# Substitutions in a minibinder against a Sphingomonas Fido domain protein

The target is a Fido domain-containing protein from Sphingomonas, possibly a single domain of it.

Target sequence: MSRSIASSRRSRAPTSIARRCARTSTNGTRTAWPILAAEPLWLTFADVDAIHGIQLTLPPHGLAGYKDDGLVRSAVVAPRNLFLYDGEDDILVLAIHLCFAIAKNHGFLDGNKRTAAAAMIEFLAINGYDLFVPDDDPEEPLLGRWVEKLVVGAYGVGQMYDLLEHFVQDATE

The site spans two helical stretches of the target, around A46 to T57 and I121 to I126, and adjoining loops. It mixes hydrophobic side chains with the acidic D47 and E122.

Starting binder, 75 residues: MDIKEIHRLINEFLARAAAMAATADEAEKESVRDEDDRMFDELIASADSDEERKYLEKLRPMVRRQLRLMGYYER

The binder meets this surface with helices 1 and 3. All complexes here are modelled, and the binding outcomes are predicted from them rather than measured. Each variant is compared with the template, the best design so far. Residues belong to the binder unless marked as the target's.

1. The Y55->H variant of the binder is predicted to lose much of its affinity. Y55, in helix 3, only grazes target A46, and the smaller histidine finds no steady partner. H7 also leaves target A50 while Q66 gains target A118, suggesting a shift in how the binder sits.

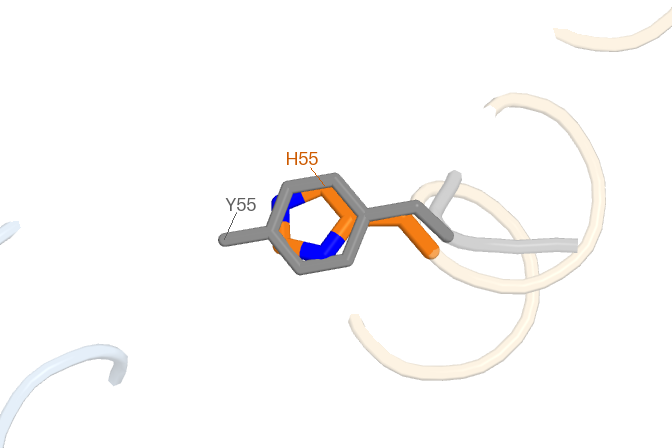
Y55->H with the old binder laid onto the new pose, old side chain gray and new orange; target residues, blue in close-ups, are too distant to be drawn here. Only one of the repeated predictions is pictured each time, with dashes for its possible hydrogen bonds; only those that persist from model to model count as bonds in the text.

2. The M62->I variant's predicted affinity for the target decreases sharply. Both side chains pack from helix 3 against target I51 and E122, so the contacts do not explain the loss. Isoleucine, branched close to the backbone, may adapt less readily to this pose than flexible methionine.

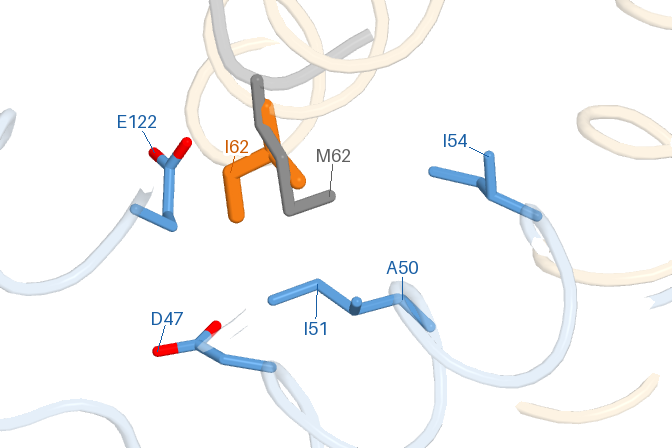
M62->I beside target D47, A50, I51, I54 and E122.

3. V63->I vs. the template: weaker predicted binding. Valine in helix 3 just brushes target I54, whereas the longer isoleucine packs against it. The added hydrophobic contact brings no benefit, perhaps because the extra bulk crowds its surroundings.

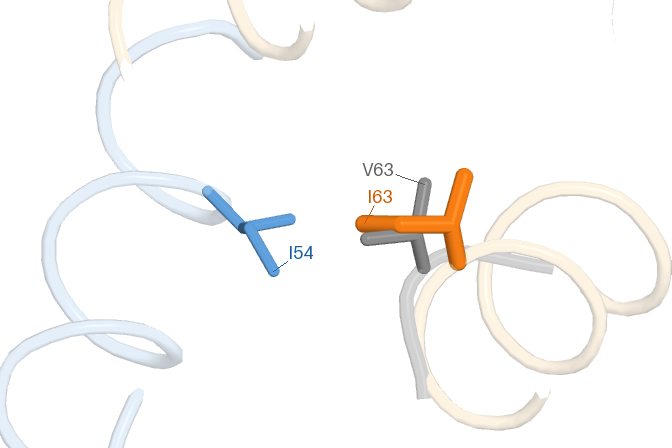
V63->I beside target I54.

4. For R65->P, the model expects binding to fall steeply. R65, in helix 3, forms a salt bridge with target E122 and rests on target A125; the variant cannot be placed on the target with confidence. Proline removes the positive charge and disrupts helical hydrogen bonding, and either could contribute.

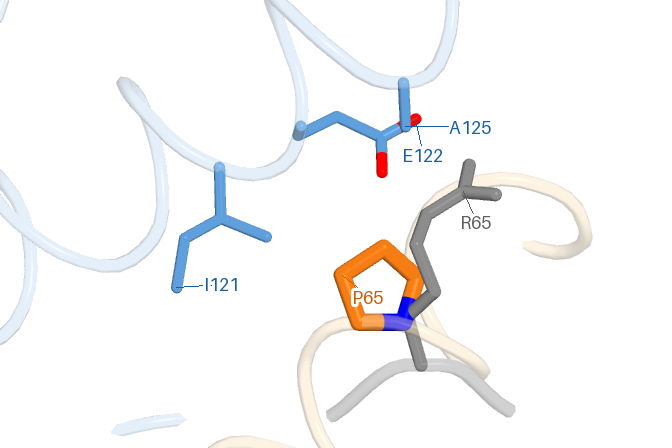
R65->P near target I121, E122 and A125.

5. The P61->G variant of the binder is predicted to gain greatly in affinity, and it becomes the template. P61 has no steady target contact and glycine only skims target E122, so the benefit is probably indirect. Glycine restores a backbone NH within helix 3 and may let it settle differently. K58 now packs on target D47, R65 on target E122, and L69 on target F132 instead of I121. H7 loses target A50, and Q66 loses its hydrogen bond to target Q55.

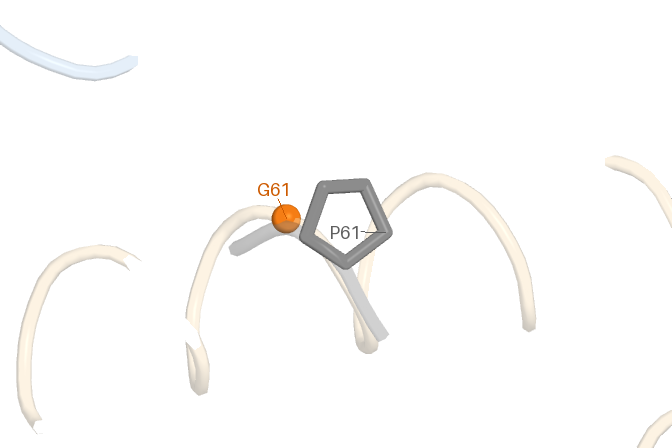
P61->G, with no target residue close enough to be drawn.

6. The L14->T variant's predicted affinity for the target decreases sharply. L14, in helix 1, lies against target I54, while the smaller, more polar threonine contacts target L58 instead. I10 and V63 pick up target I54 and Q66 gains target I51, but R65 loses its packing on target E122 and L69 leaves target F132. The rearrangement apparently cannot replace leucine's hydrophobic fit.

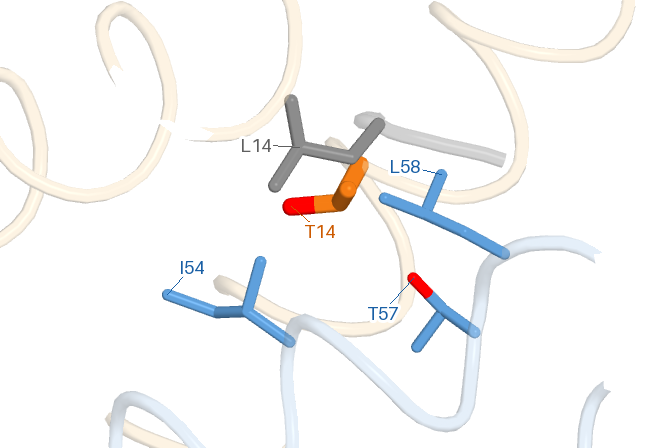
L14->T beside target I54, T57 and L58.

7. M70->I vs. the template: weaker predicted binding. Methionine reaches from helix 3 to target L58, while isoleucine makes no steady contact. Q66 regains its hydrogen bond to target Q55, which seems too little to offset the lost packing.

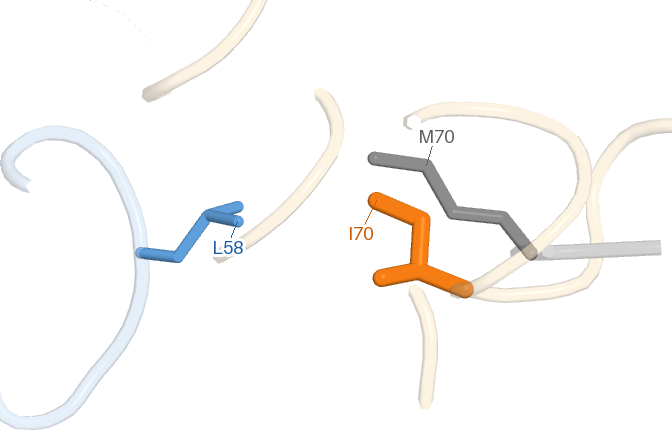
M70->I near target L58.

8. For M70->V, the model expects binding to fall steeply. Valine also misses target L58, and R65 loses its packing on target E122. Gains elsewhere (L14 on target T57, V63 on target I54, and a hydrogen bond from Q66 to target Q55) do not compensate. The decline from methionine to isoleucine to valine suggests that reach matters here.

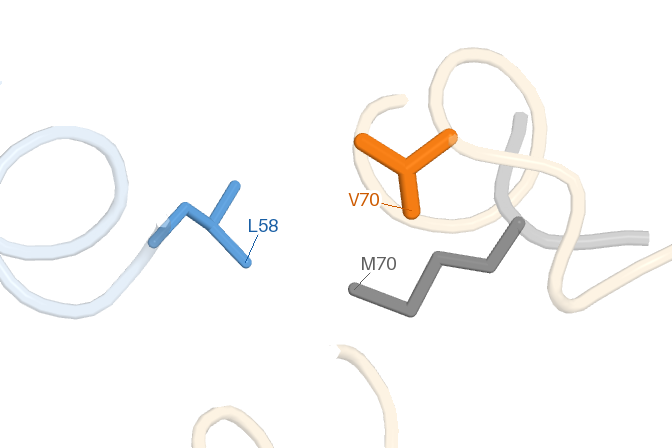
M70->V near target L58.

9. The M62->I variant of the binder, now carrying G61, is predicted to lose much of its affinity. In this template methionine spreads over target D47, I51, I54 and E122. Isoleucine keeps only target I51 and E122, and L69 slips off target F132. The shorter side chain probably fills this spot less completely.

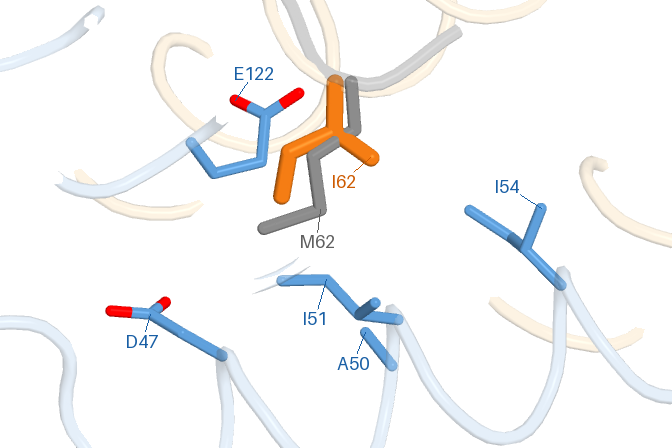
M62->I in the G61 template, beside target D47, A50, I51, I54 and E122.

10. The Y55->H variant's predicted affinity for the target increases with G61 present, and it becomes the template. Tyrosine packs on target A46; histidine keeps that contact, adds packing on target D47 and hydrogen bonds to it, a natural role for an imidazole beside a carboxylate. K58 gains a hydrogen bond to the backbone of target W42, H7 returns to target A50, and R65 moves from target A125 to I121, although L69 loses target F132. Since the same substitution fares badly in variant 1, G61 likely permits a pose in which histidine reaches the acid.

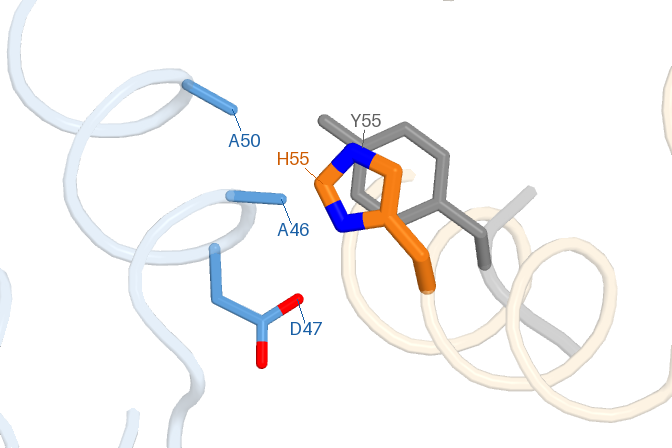
Y55->H in the G61 template, beside target A46, D47 and A50.

11. M62->I vs. the template, which now carries H55 and G61: about equivalent predicted binding. Isoleucine again keeps target I51 and E122, giving up methionine's contact with target D47. The added anchoring by H55 and K58 may make this position less critical than in variants 2 and 9. M62 stays.

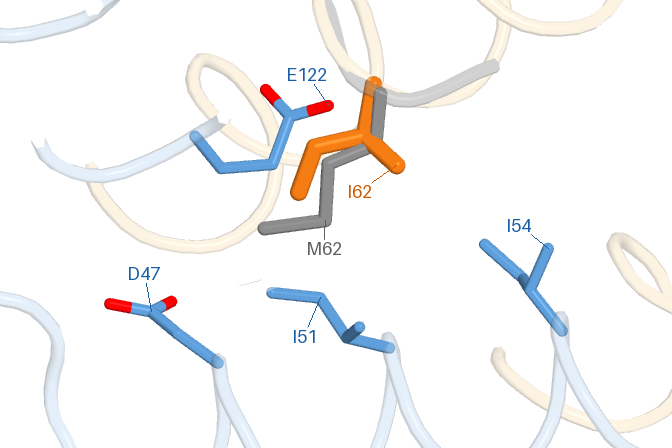
M62->I in the H55/G61 template, beside target D47, I51, I54 and E122.

12. For K58->R, the model expects binding to hold roughly level. Arginine at this helix 3 position preserves the salt bridge with target D47 and the packing on target D47 and I126, but lacks lysine's hydrogen bond to the backbone of target W42. A long, positive side chain seems to matter more than that bond. K58 stays.

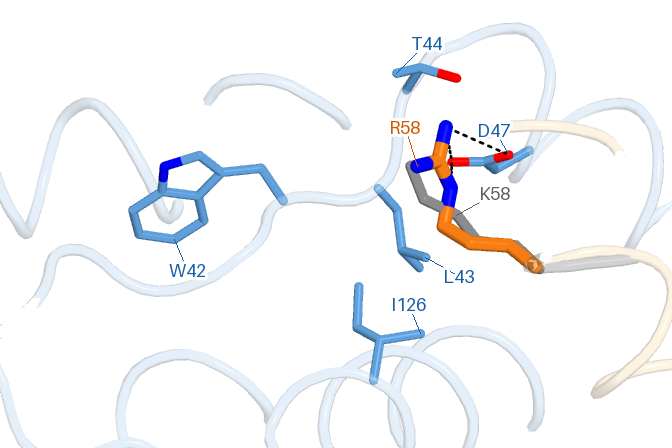
K58->R beside target W42, L43, T44, D47 and I126.

13. The D2->T variant of the binder is predicted to keep about the same affinity. Neither residue makes a steady target contact from the N-terminal loop, which probably explains why removing the charge matters little. D2 stays.

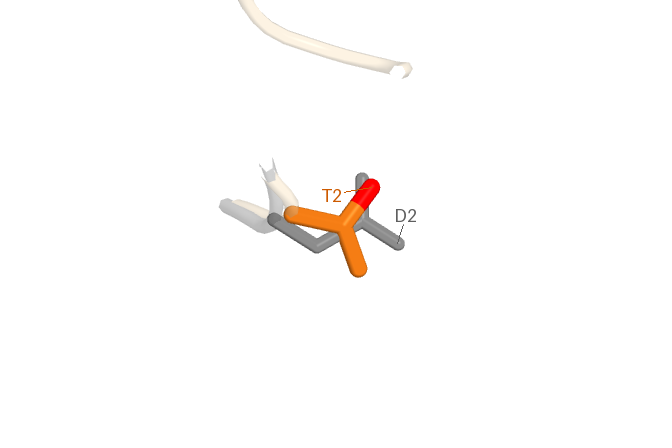
D2->T, with no target residue close enough to be drawn.

14. The R64->K variant's predicted affinity for the target is roughly maintained. Although position 64 is in helix 3, neither side chain steadily engages the target, and the substitution conserves the charge. R64 stays.

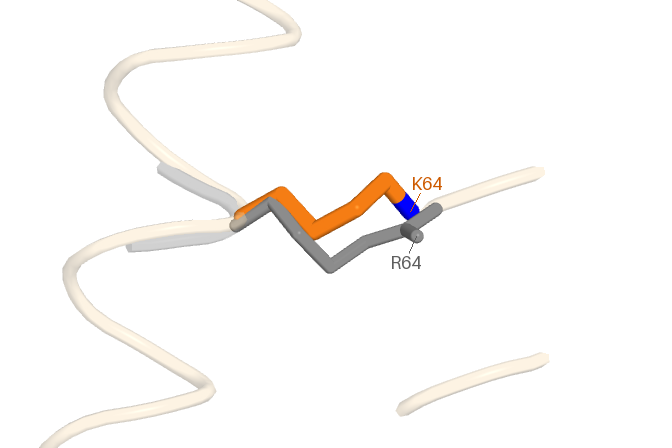
R64->K, with no target residue close enough to be drawn.

15. L14->T vs. the H55/G61 template: much weaker predicted binding. As in variant 6, threonine trades target I54 for L58. R65 gains target A125 and L69 gains target I121, but H55 loses its packing on target A46 and D47 along with its hydrogen bond. Leucine in helix 1 thus appears to support the pose of helix 3 as well.

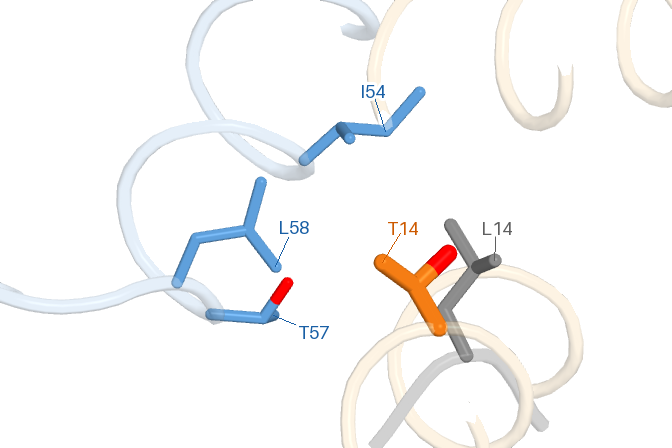
L14->T in the H55/G61 template, beside target I54, T57 and L58.

16. For R65->E, the model expects binding to fall steeply. Arginine packs on target I121 and E122 and pairs with the latter's charge; with glutamate, no reliable pose emerges. Acid facing acid is likely repulsive. Because glutamate suits a helix, this and variant 4 together point to the lost arginine as a shared cause.

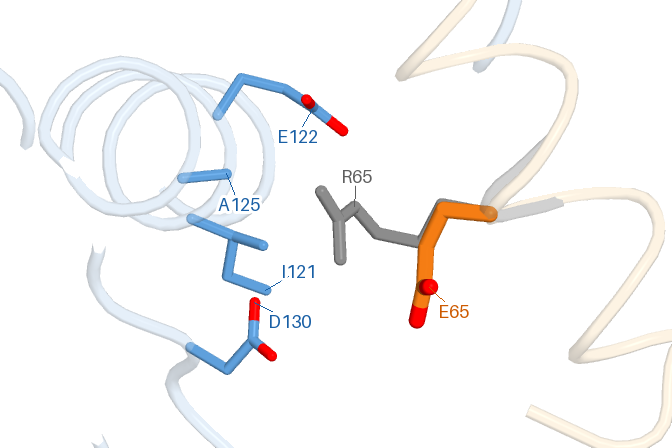
R65->E laid onto the earlier design's pose, near target I121, E122, A125 and D130.

The best design overall is Y55->H/P61->G, from variant 10. It is predicted to bind far better than the starting binder, with a confidently modelled interface.

Final sequence: MDIKEIHRLINEFLARAAAMAATADEAEKESVRDEDDRMFDELIASADSDEERKHLEKLRGMVRRQLRLMGYYER

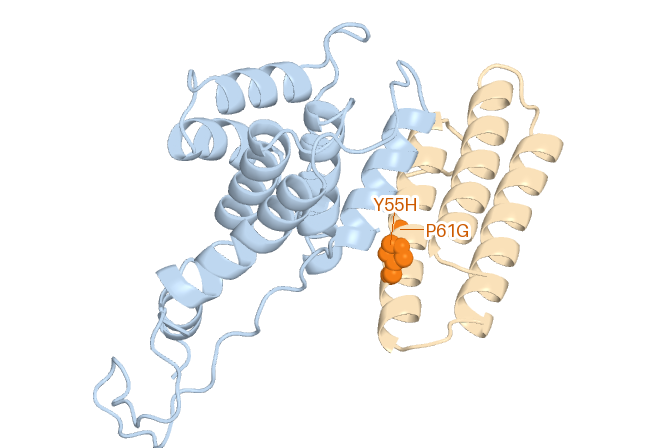
The final complex, target pale blue and binder pale orange, with the side chains that differ from the start as orange spheres.

Against this target, the predictions favor hydrophobic packing flanked by partners for two acids. Target E122 calls for arginine at binder position 65. Target D47 is served by lysine or arginine at 58 and by histidine at 55, which helps only once glycine replaces proline at 61. Target I54 favors leucine at 14. Methionine is the safer choice at 62, over target I51, with isoleucine tolerated only in the final template. H7 and L59 on target A50, N11 on target T57, and Q66 on target I54 and L58 complete the interface, though none is varied here.

The predictions disfavor proline at 61 or 65, glutamate at 65, threonine at 14 and, in the starting binder, isoleucine at 63. They also disfavor short branched side chains at 70, although M70 is not among the final design's main contacts.